Designing an Antibody Fv Against a DUF1971 Domain

Lysine and arginine pose a double problem for a binder: their charged tips are costly to pull out of water, while their long stems offer nonpolar surface to cover. The site considered here mixes these residues with hydrophobic ones across strands, loops and a little helix. It belongs to a DUF1971 domain-containing protein from Erythrobacteraceae, and the sequence shown may be just one domain of that protein. All structures and binding outcomes below are computed predictions, with no experiments behind them.

Target: MSEARLKTYRQIGPFDETSLPAGLLAEHRLKPGTWGRLEMIAGAVMLVWDDEAGGRERLSAGDIARIPPQRPHHLEPEGPFTLSIAFQRPA

Starting Fv: VH: QVQLVQSGAEVRKPGASTKVSCKASGYTITDHDIHWVRQAPGQGLEWMGIILPSIGYTTYAQKLQGRVTMTRDTSTSTVYMELSSLRSEDTAVYYCAREEIFDDDLSQPLAYWGQGTLVTVSS VL: QSVLTQPSSVSGTPGQRVTISCSGSSSIFRNHPMNWYQQLPGTAPKLLIYGNNNRLSGVPDRFSGSKSGTSASLAISGLQSEDEADYYCAADLQGDNPLVFGGGTKLTVL

Predicted starting complex, target first:
């Protein structure tokens, strides 16, 4: 599905280092058909891909990351931060 | 107010199928995911699977894969669970339960439950 | 056998404080929030606690949840006869098997 046809069905945050749900710091994945839109407001976090393809993406203020369904990942904070998350599904 | 109303009790023979309905009211069914949980007499709760009514996607418990099918009809605000090739150990109360969304939590707890549907499998 | 282990039974007398434990392996349990359900005889389960320690609206404040390491606890203070029920912990393990229940604990109020 193209991202152009995604609709936000849930918005959470903003979170900082004291309020971020602990599950985001451990390996997890989104439900089938569900995308994440992570928006960095302040500071930085590392988005780490936990599948065999791997990869790490540093996200800082103003960055937006798209997280595809079912792909294992977690966040690693790099100091103080503020971020928000939208969950999206096909319209 | 949110309510999940399930279809009535059923008696089935081994090898048959059962299809349980769960009609949602008090909210838009595509806004929340629905789980199915069963409980054999005197036993604990066993997760069966989840359906995402907005898109019709499903994930099933590994031990039930191949025997369970979950579907939805958004026009009637109803989800269905069908279990085939029934065995005596499938005798249980079957519950639908709505996943709740809390702003400060990603655990996806089950805040609203149907009344349960007893399915008895006997020869 | 459940990945979440609960004692099969716990008992207490009215007015006392009881705890119900729930434990699992560190590789699964550590970062997954714990929810707690109460099931009165002949009824559907009822959510009491979500996200380790958040009471659902309408749940009495004598119910509380906590989590430490690979163990979680439901505490019931001021035990009352209507608290006699089965109690289940549950965790969202994420991925392909997203929800698991503990085996359940029967609480008897003596």
């Amino acid at each position: 599905m193209s991202e152009a046809r995604l609709k936000t069905y849930r918005q959470i945050g903003p979170f900082d280092e004291t309020s971020l749900p602990a599950g985001l710091l451990a390996e997890h994945r989104l439900k089938p058909g569900t995308w994440g839109r992570l928006e960095m407001i302040a500071g930085a976090v590392m988005l780490v891909w936990d599948d065999e393809a791997g990869g790490r993406e540093r996200l800082s203020a103003g960055d937006i990351a798209r997280i595809p369904p079912q792909r294992p990942h977690h966040l690693e904070p790099e100091g103080p931060f503020t971020l928000s998350i939208a969950f999206q599904r096909p319209a | 107010q949110v309510q999940l109303v399930q279809s009535g009790a059923e008696v089935r023979k081994p090898g048959a199928s059962t299809k349980v309905s769960c009609k949602a009211s008090g909210y838009t069914i595509t806004d929340h995911d629905i789980h199915w949980v069963r409980q054999a007499p005197g036993q604990g709760l066993e997760w069966m699977g989840i359906i995402l009514p907005s898109i019709g996607y499903t994930t099933y418990a590994q031990k039930l894969q191949g025997r369970v099918t979950m579907t939805r009809d958004t026009s009637t605000s109803t989800v269905y669970m069908e279990l085939s090739s029934l065995r005596s150990e499938d005798t249980a109360v079957y519950y639908c339960a709505r996943e709740e969304i809390f702003d400060d939590d990603l655990s996806q707890p089950l805040a609203y439950w149907g009344q349960g549907t007893l399915v008895t499998v006997s020869s | 056998q459940s990945v979440l282990t609960q004692p099969s039974s716990v008992s207490g007398t009215p007015g006392q404080r009881v705890t119900i434990s729930c434990s699992g392996s560190s590789s699964i349990f550590r970062n997954h929030p714990m929810n707690w359900y109460q099931q009165l005889p002949g009824t559907a389960p009822k959510l009491l606690i979500y996200g380790n320690n958040n009471r659902l609206s309408g749940v009495p404040d004598r119910f509380s949840g906590s989590k430490s390491g690979t163990s979680a606890s439901l505490a019931i203070s001021g035990l009352q006869s209507e608290d006699e029920a089965d109690y289940y912990c549950a965790a969202d393990l994420q991925g392909d098997n997203p929800l698991v229940f503990g085996g359940g604990t029967k609480l008897t109020v003596l």

Binder residues are labelled VH or VL and numbered sequentially along each chain, rather than by an antibody numbering scheme. In the starting model, VH Asp33 forms salt bridges with target Lys31 and Arg89, and VH Glu99 also pairs with Lys31. CDR-H2 covers the target's Lys31 to Gly33 loop and Arg89, while CDR-H3 reaches Arg10, Pro21, Leu24 and Phe87. VL meets the target at Ala26 and His28. Each round edits the baseline, the best design up to that point, and is judged against it.

Round 1. Think of VH Asp103Ser, in CDR-H3, as a predicted upgrade to binding. The aspartate only grazes target Gln11, Ile12 and Phe15, and serine does likewise while adding Gly13. Elsewhere, VH Gln108 settles against target Arg10, and VH Ser54 loses a hydrogen bond to Arg89. A small, neutral side chain plausibly suits this largely nonpolar patch better than an unpaired charge. The edit enters the baseline.

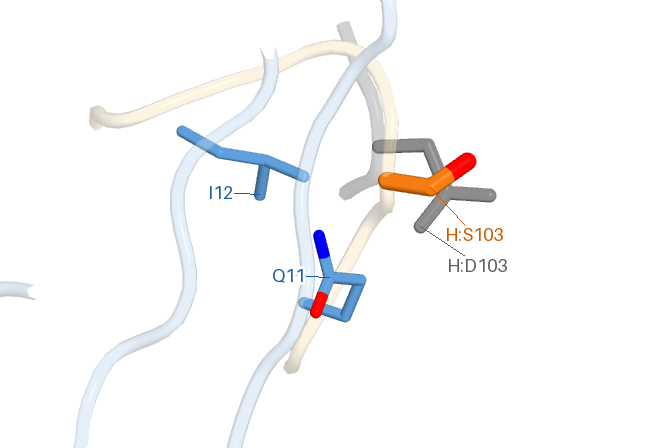
VH Asp103Ser beside target Gln11 and Ile12, with the old side chain gray, the new one orange and target residues blue. Here and below, any dashes link polar atoms that lie close in one sampled model; the text follows the consensus of the predictions, so the two can differ.

Round 2. If the binder undergoes VH Asp33Gln, in CDR-H1, its complex with the target is expected to form far less readily. Aspartate pairs with both target Lys31 and Arg89, whereas the glutamine variant cannot be placed reliably on the target. Glutamine is longer and uncharged, so either geometry or lost charge could be responsible. The baseline keeps Asp33.

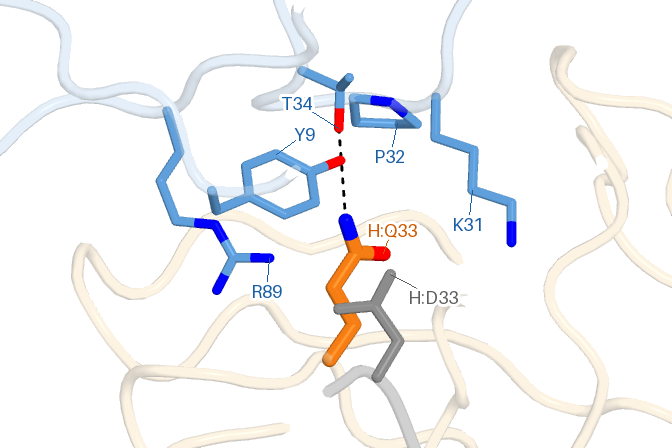
VH Asp33Gln among target Tyr9, Lys31, Pro32, Thr34 and Arg89.

Round 3. Predicted binding strength for the VH Ile55Met variant, altered in CDR-H2, is lower than for the baseline. Isoleucine rests against target Gly33, Arg89 and Pro90, but methionine retains only a glancing contact with Pro90. Both are hydrophobic, which suggests that the compact, branched shape fits this surface better than a flexible chain. Isoleucine stays.

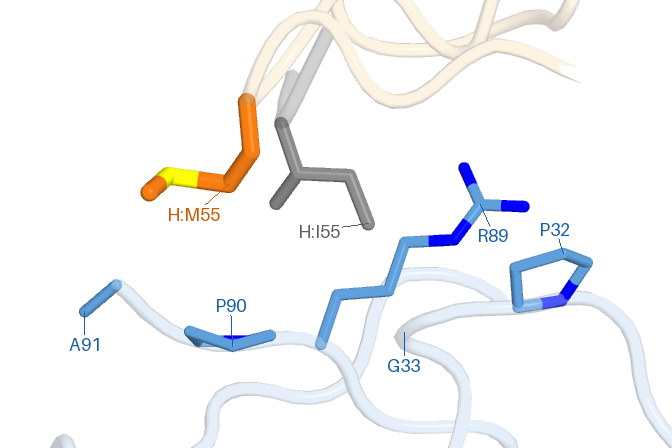
VH Ile55Met near target Gly33, Arg89 and Pro90.

Round 4. Note on VH Asp33Asn, in CDR-H1: predicted binding drops sharply. A design with salt bridges to target Lys31 and Arg89 again gives way to one with no dependable binding position. Asparagine nearly matches aspartate in size and shape, so this result, together with round 2, points to the negative charge as the likely requirement. The edit is discarded.

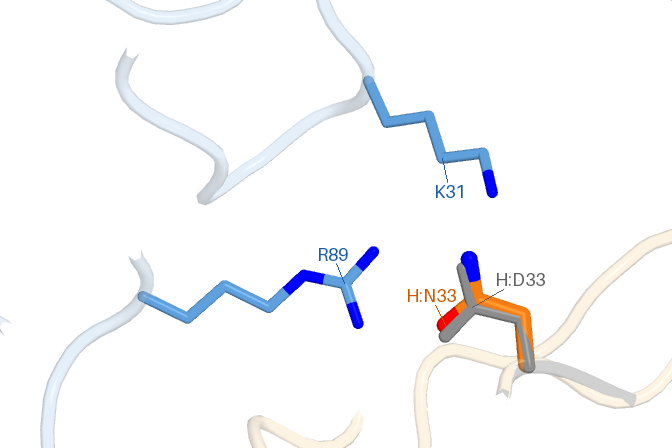
VH Asp33Asn with target Lys31 and Arg89, the variant superimposed on the earlier design's pose.

Round 5. Think of VH Ser54Lys + Phe102Leu, in CDR-H2 and CDR-H3 respectively, as a large predicted downgrade to binding. Ser54 lightly contacts target Arg89, while the lysine brushes Pro90 and Ala91 instead. Leu102 preserves the backbone hydrogen bond to target Arg10, though VH Gln108 loses its packing there. A positive charge near Arg89 may be unfavorable, or the ring at 102 may support its loop; the paired edits cannot separate these possibilities. Neither is kept.

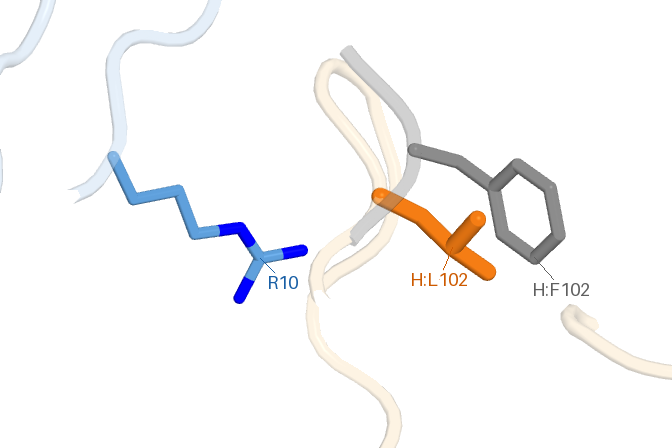
VH Phe102Leu beside target Arg10.

Round 6. If the binder undergoes VH Ile50Gly, in CDR-H2, the complex is predicted to form less readily. Isoleucine lies against target Lys31, and glycine makes no consistent contact. VH Ile55 also loses its packing with target Arg89, as does VH Tyr57 with Gly33, although VH Ile101 gains Tyr9. Removing the side chain probably uncovers the lysine and loosens CDR-H2. The baseline is unchanged.

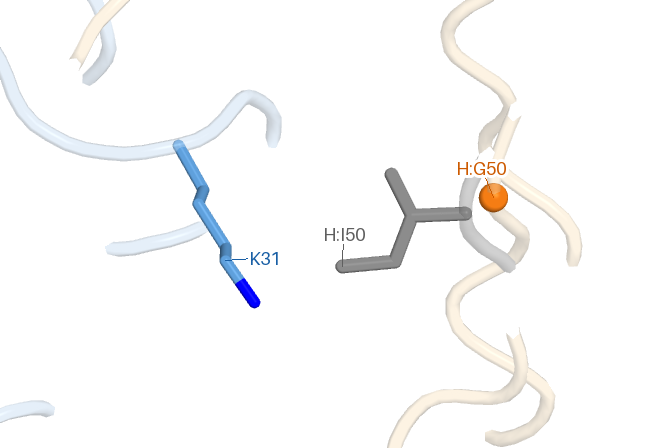
VH Ile50Gly beside target Lys31.

Round 7. Computed binding strength for the VH Ile101Pro + VL Gly95Ser variant, altered in CDR-H3 and CDR-L3, seems about level with the baseline. Proline contacts target Arg10 as isoleucine does. The glycine's faint contact with target Arg29 disappears with serine, and VH Gln108 leaves Arg10. Both positions appear to tolerate change, although opposing effects could be cancelling. The pair is not carried forward.

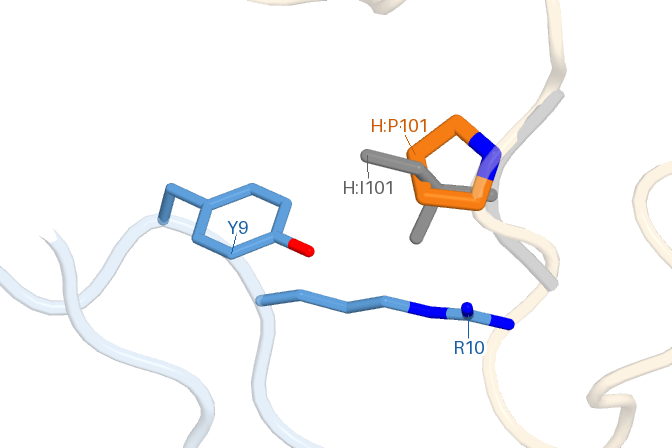
VH Ile101Pro near target Tyr9 and Arg10.

Round 8. Note on VH Asp33Leu + Leu106Ile, in CDR-H1 and CDR-H3: predicted binding falls steeply. In the baseline, Asp33 pairs with target Lys31 and Arg89, and Leu106 nestles against Pro21 and Leu24. The variant's placement is too uncertain to assign contacts. Given rounds 2 and 4, losing the carboxylate could account for the whole decline, so little can be concluded about isoleucine at 106. Both edits are dropped.

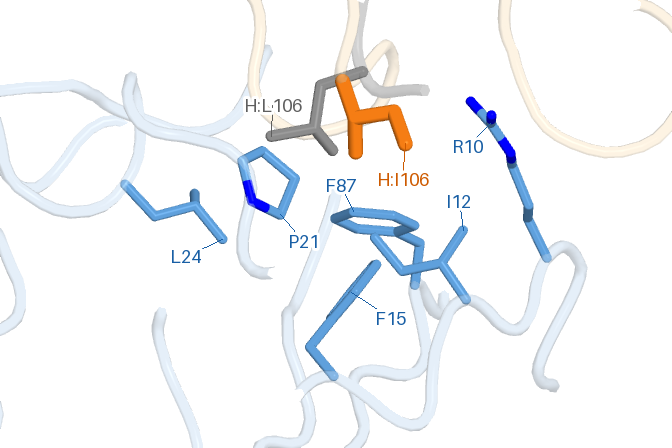
VH Leu106Ile among target residues including Pro21, Leu24 and Phe87.

Round 9. Think of VL Gly95Asn, in CDR-L3, as a roughly neutral edit for predicted binding. Asparagine turns glycine's marginal contact with target Arg29 into real packing. However, VH Gln108 loses a hydrogen bond to target Lys31, and VL Gln94 loses its contact with His28. The gain and losses may simply offset each other. Glycine remains.

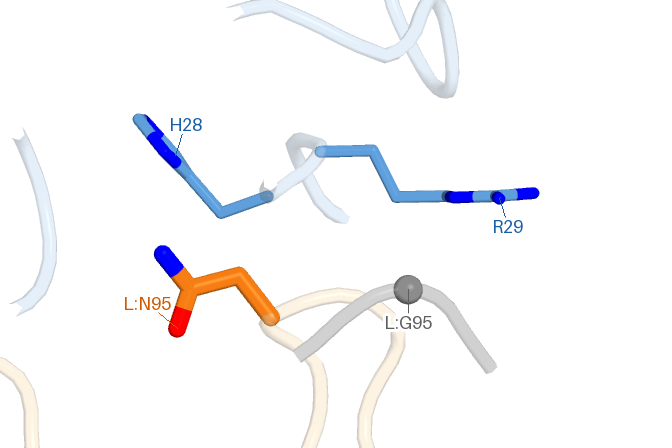
VL Gly95Asn near target His28 and Arg29, with the old binder superimposed on the new pose.

Round 10. If the binder undergoes VH Tyr57Arg, in CDR-H2, the complex is expected to form much less readily. Tyrosine lies over target Pro32 and Gly33, whereas the arginine variant yields no trustworthy model of the complex. Aromatic rings stack well against proline and exposed backbone. Arginine probably gives up that fit while adding positive charge near an already basic site. Tyrosine is retained.

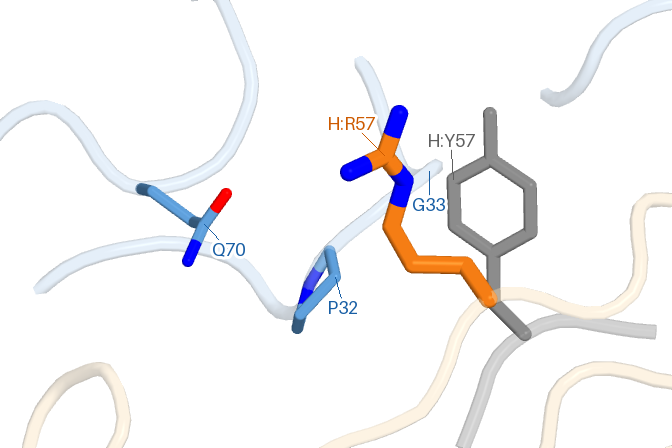
VH Tyr57Arg near target Pro32, Gly33 and Gln70.

Round 11. Predicted binding strength for the VH Ile101Phe variant, altered in CDR-H3, is higher than for the baseline. Both side chains sit against target Arg10, and the only other change is that VL Gln94 loses contact with target His28. The contacts alone therefore do not explain the gain. A flat ring may cover the arginine more fully than isoleucine or proline, and could add a cation–π interaction. Phe101 joins Ser103 in the baseline.

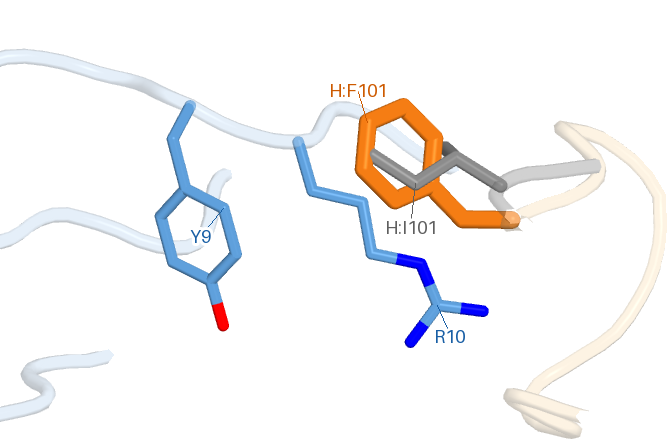
VH Ile101Phe near target Tyr9 and Arg10.

Round 12. Note on VH Asp105Tyr, in CDR-H3: predicted binding goes down. In the current baseline the aspartate merely skims target Pro21, and tyrosine finds no lasting partner. So small a contact hardly explains the decline, which could reflect added bulk, lost charge or a change in the loop's shape. The edit is set aside.

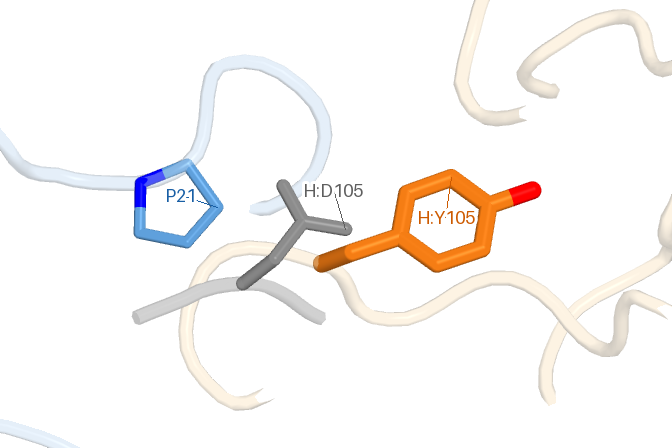
VH Asp105Tyr near target Pro21.

Round 13. Think of VH Asp105Ser, at the same position, as a predicted downgrade to binding. Serine also loses the light contact with target Pro21, although VH Ser103 now lies more closely against Ile12. Since a small replacement fares worse just as a large one does, bulk alone is an unlikely explanation. Aspartate stays.

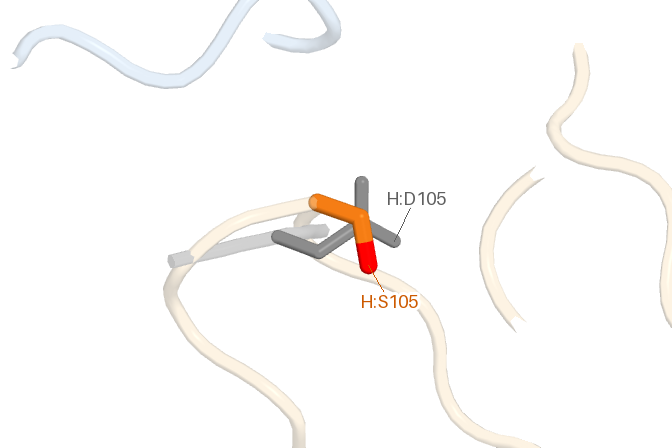
VH Asp105Ser, with the old binder superimposed on the new pose and no target residue close enough to be drawn.

Round 14. If the binder undergoes VH Asp105Trp, the complex is predicted to form less readily. Tryptophan trades a slight contact with target Pro21 for an equally slight one with Ile12. All the replacements tried here remove a negative charge, so aspartate may help through longer-range attraction to the basic site or by holding CDR-H3 in shape. The baseline keeps it.

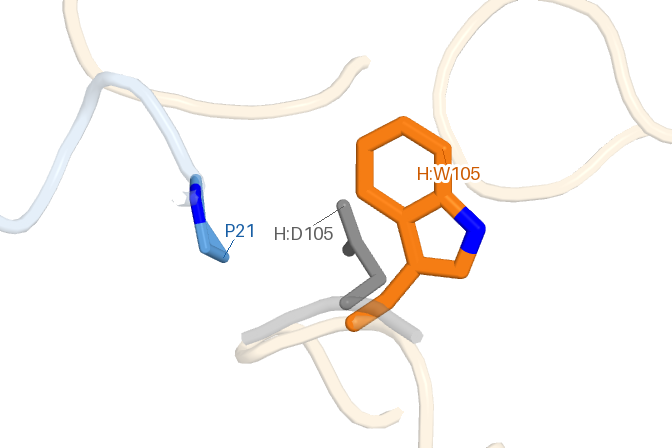
VH Asp105Trp near target Pro21.

Round 15. Computed binding strength for the VH Ser103Leu + Gln108Ile variant, with both edits in CDR-H3, is far lower than for the baseline. Leucine presses against target Ile12, which serine only grazes, while isoleucine loses the glutamine's light contact with Lys31. VL Gln94 gains packing with target His28 and a hydrogen bond to Arg29. These mostly added contacts do not explain the loss; leucine may crowd the loop, or isoleucine may remove useful polarity near Lys31. Neither edit is adopted.

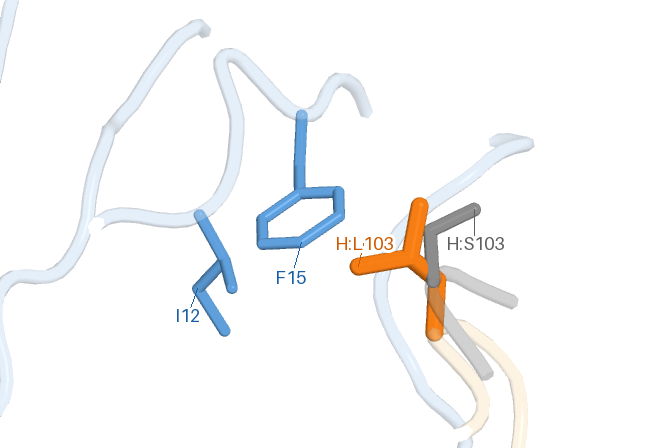
VH Ser103Leu near target Ile12 and Phe15, with the old binder superimposed on the new pose.

Round 16. Note on VH Ser54Asn + Phe102Tyr, in CDR-H2 and CDR-H3: predicted binding goes up. Asparagine forms a hydrogen bond with target Arg89, which serine only brushes, and VH Ser103 closes in on Ile12. Neither ring at 102 holds a consistent target contact here. The longer amide is a plausible acceptor for the arginine, but tyrosine could contribute indirectly, so the credit belongs to the pair. Both enter the baseline.

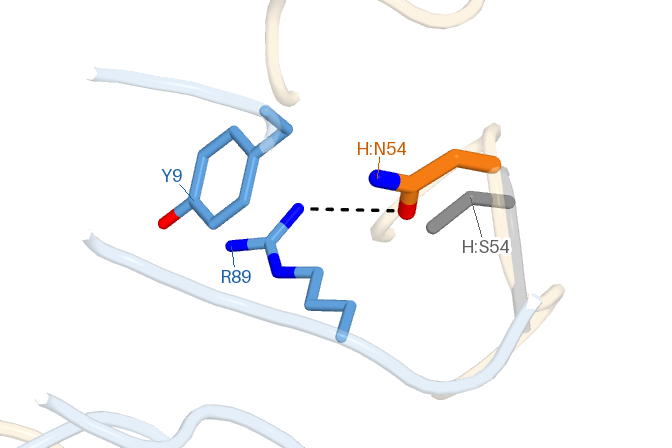
VH Ser54Asn near target Tyr9 and Arg89.

Round 17. Think of VL Gln94Asn, in CDR-L3, as a predicted downgrade to binding. Glutamine makes only passing contact with target Arg29, whereas asparagine lies against it and forms a hydrogen bond to its backbone. VL Asn31 also gains contact with target Glu27. These additions leave the decline unexplained, and show that a new hydrogen bond need not improve a design. Glutamine is kept.

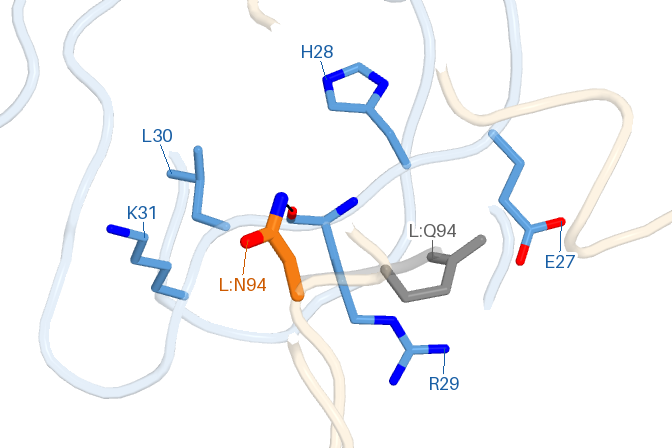
VL Gln94Asn beside the target loop from Glu27 to Lys31.

Round 18. If the binder undergoes VH Asn54Gln + Glu99Gln, in CDR-H2 and CDR-H3, the complex is expected to form far less readily. The baseline has a hydrogen bond from Asn54 to target Arg89 and a salt bridge from Glu99 to Lys31; the variant has no credible docked arrangement. By analogy with VH Asp33, the lost charge is the likelier cause, though neither edit is tested alone. Both are discarded.

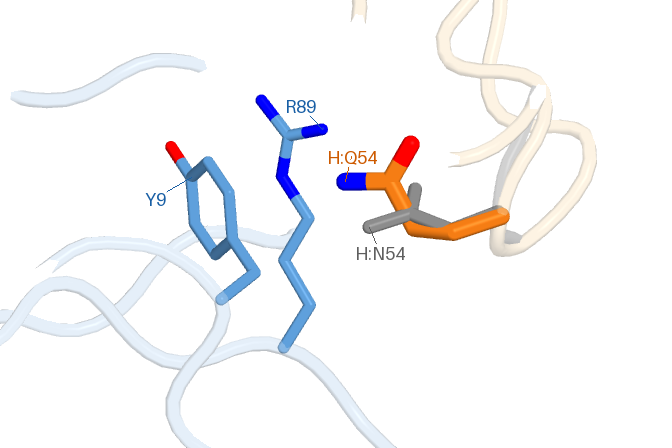
VH Asn54Gln with target Tyr9 and Arg89, the variant superimposed on the earlier design's pose.

The best design overall is that of round 16, carrying VH Ser54Asn + Ile101Phe + Phe102Tyr + Asp103Ser with VL unchanged. Its predicted binding is far better than that of the starting Fv, although confidence in the modelled interface is only moderate.

Final Fv: VH: QVQLVQSGAEVRKPGASTKVSCKASGYTITDHDIHWVRQAPGQGLEWMGIILPNIGYTTYAQKLQGRVTMTRDTSTSTVYMELSSLRSEDTAVYYCAREEFYSDDLSQPLAYWGQGTLVTVSS VL: QSVLTQPSSVSGTPGQRVTISCSGSSSIFRNHPMNWYQQLPGTAPKLLIYGNNNRLSGVPDRFSGSKSGTSASLAISGLQSEDEADYYCAADLQGDNPLVFGGGTKLTVL

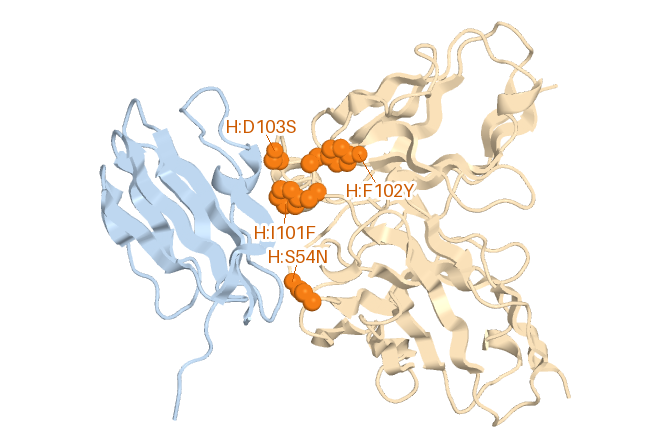
The final complex, with the target pale blue, the binder pale orange and side chains that differ from the start shown as orange spheres.

Against this target, the predictions favor carboxylates facing the basic residues. VH Asp33, pairing with target Lys31 and Arg89, has the clearest support, and VH Glu99 supplies another salt bridge to Lys31. VL Asp96 pairs with target Arg29 in the final model but is untested. Aspartate is also preferred at VH 105, despite little direct contact.

Around these charges, the predictions favor well-fitted nonpolar surfaces: isoleucine at VH 50 and 55, tyrosine at VH 57 over target Pro32, and phenylalanine at VH 101, which in the final model meets Arg10, Ile12 and Phe87. VH Leu52 covers target Arg89 and VH Leu106 meets Pro21 and Leu24, though neither is tested alone. Small, neutral serine suits VH 103 beside target Ile12, and VH Asn54, accepting a hydrogen bond from Arg89, is favored in combination with VH Tyr102.

The models argue against neutralizing the paired acids, introducing positive charge in CDR-H2 or trimming its hydrophobic side chains, with the caveat that some of this evidence comes from combined edits. They also give no reason to pursue extra contacts for their own sake: those added by CDR-L3 edits at target Arg29 bring no predicted gain in binding.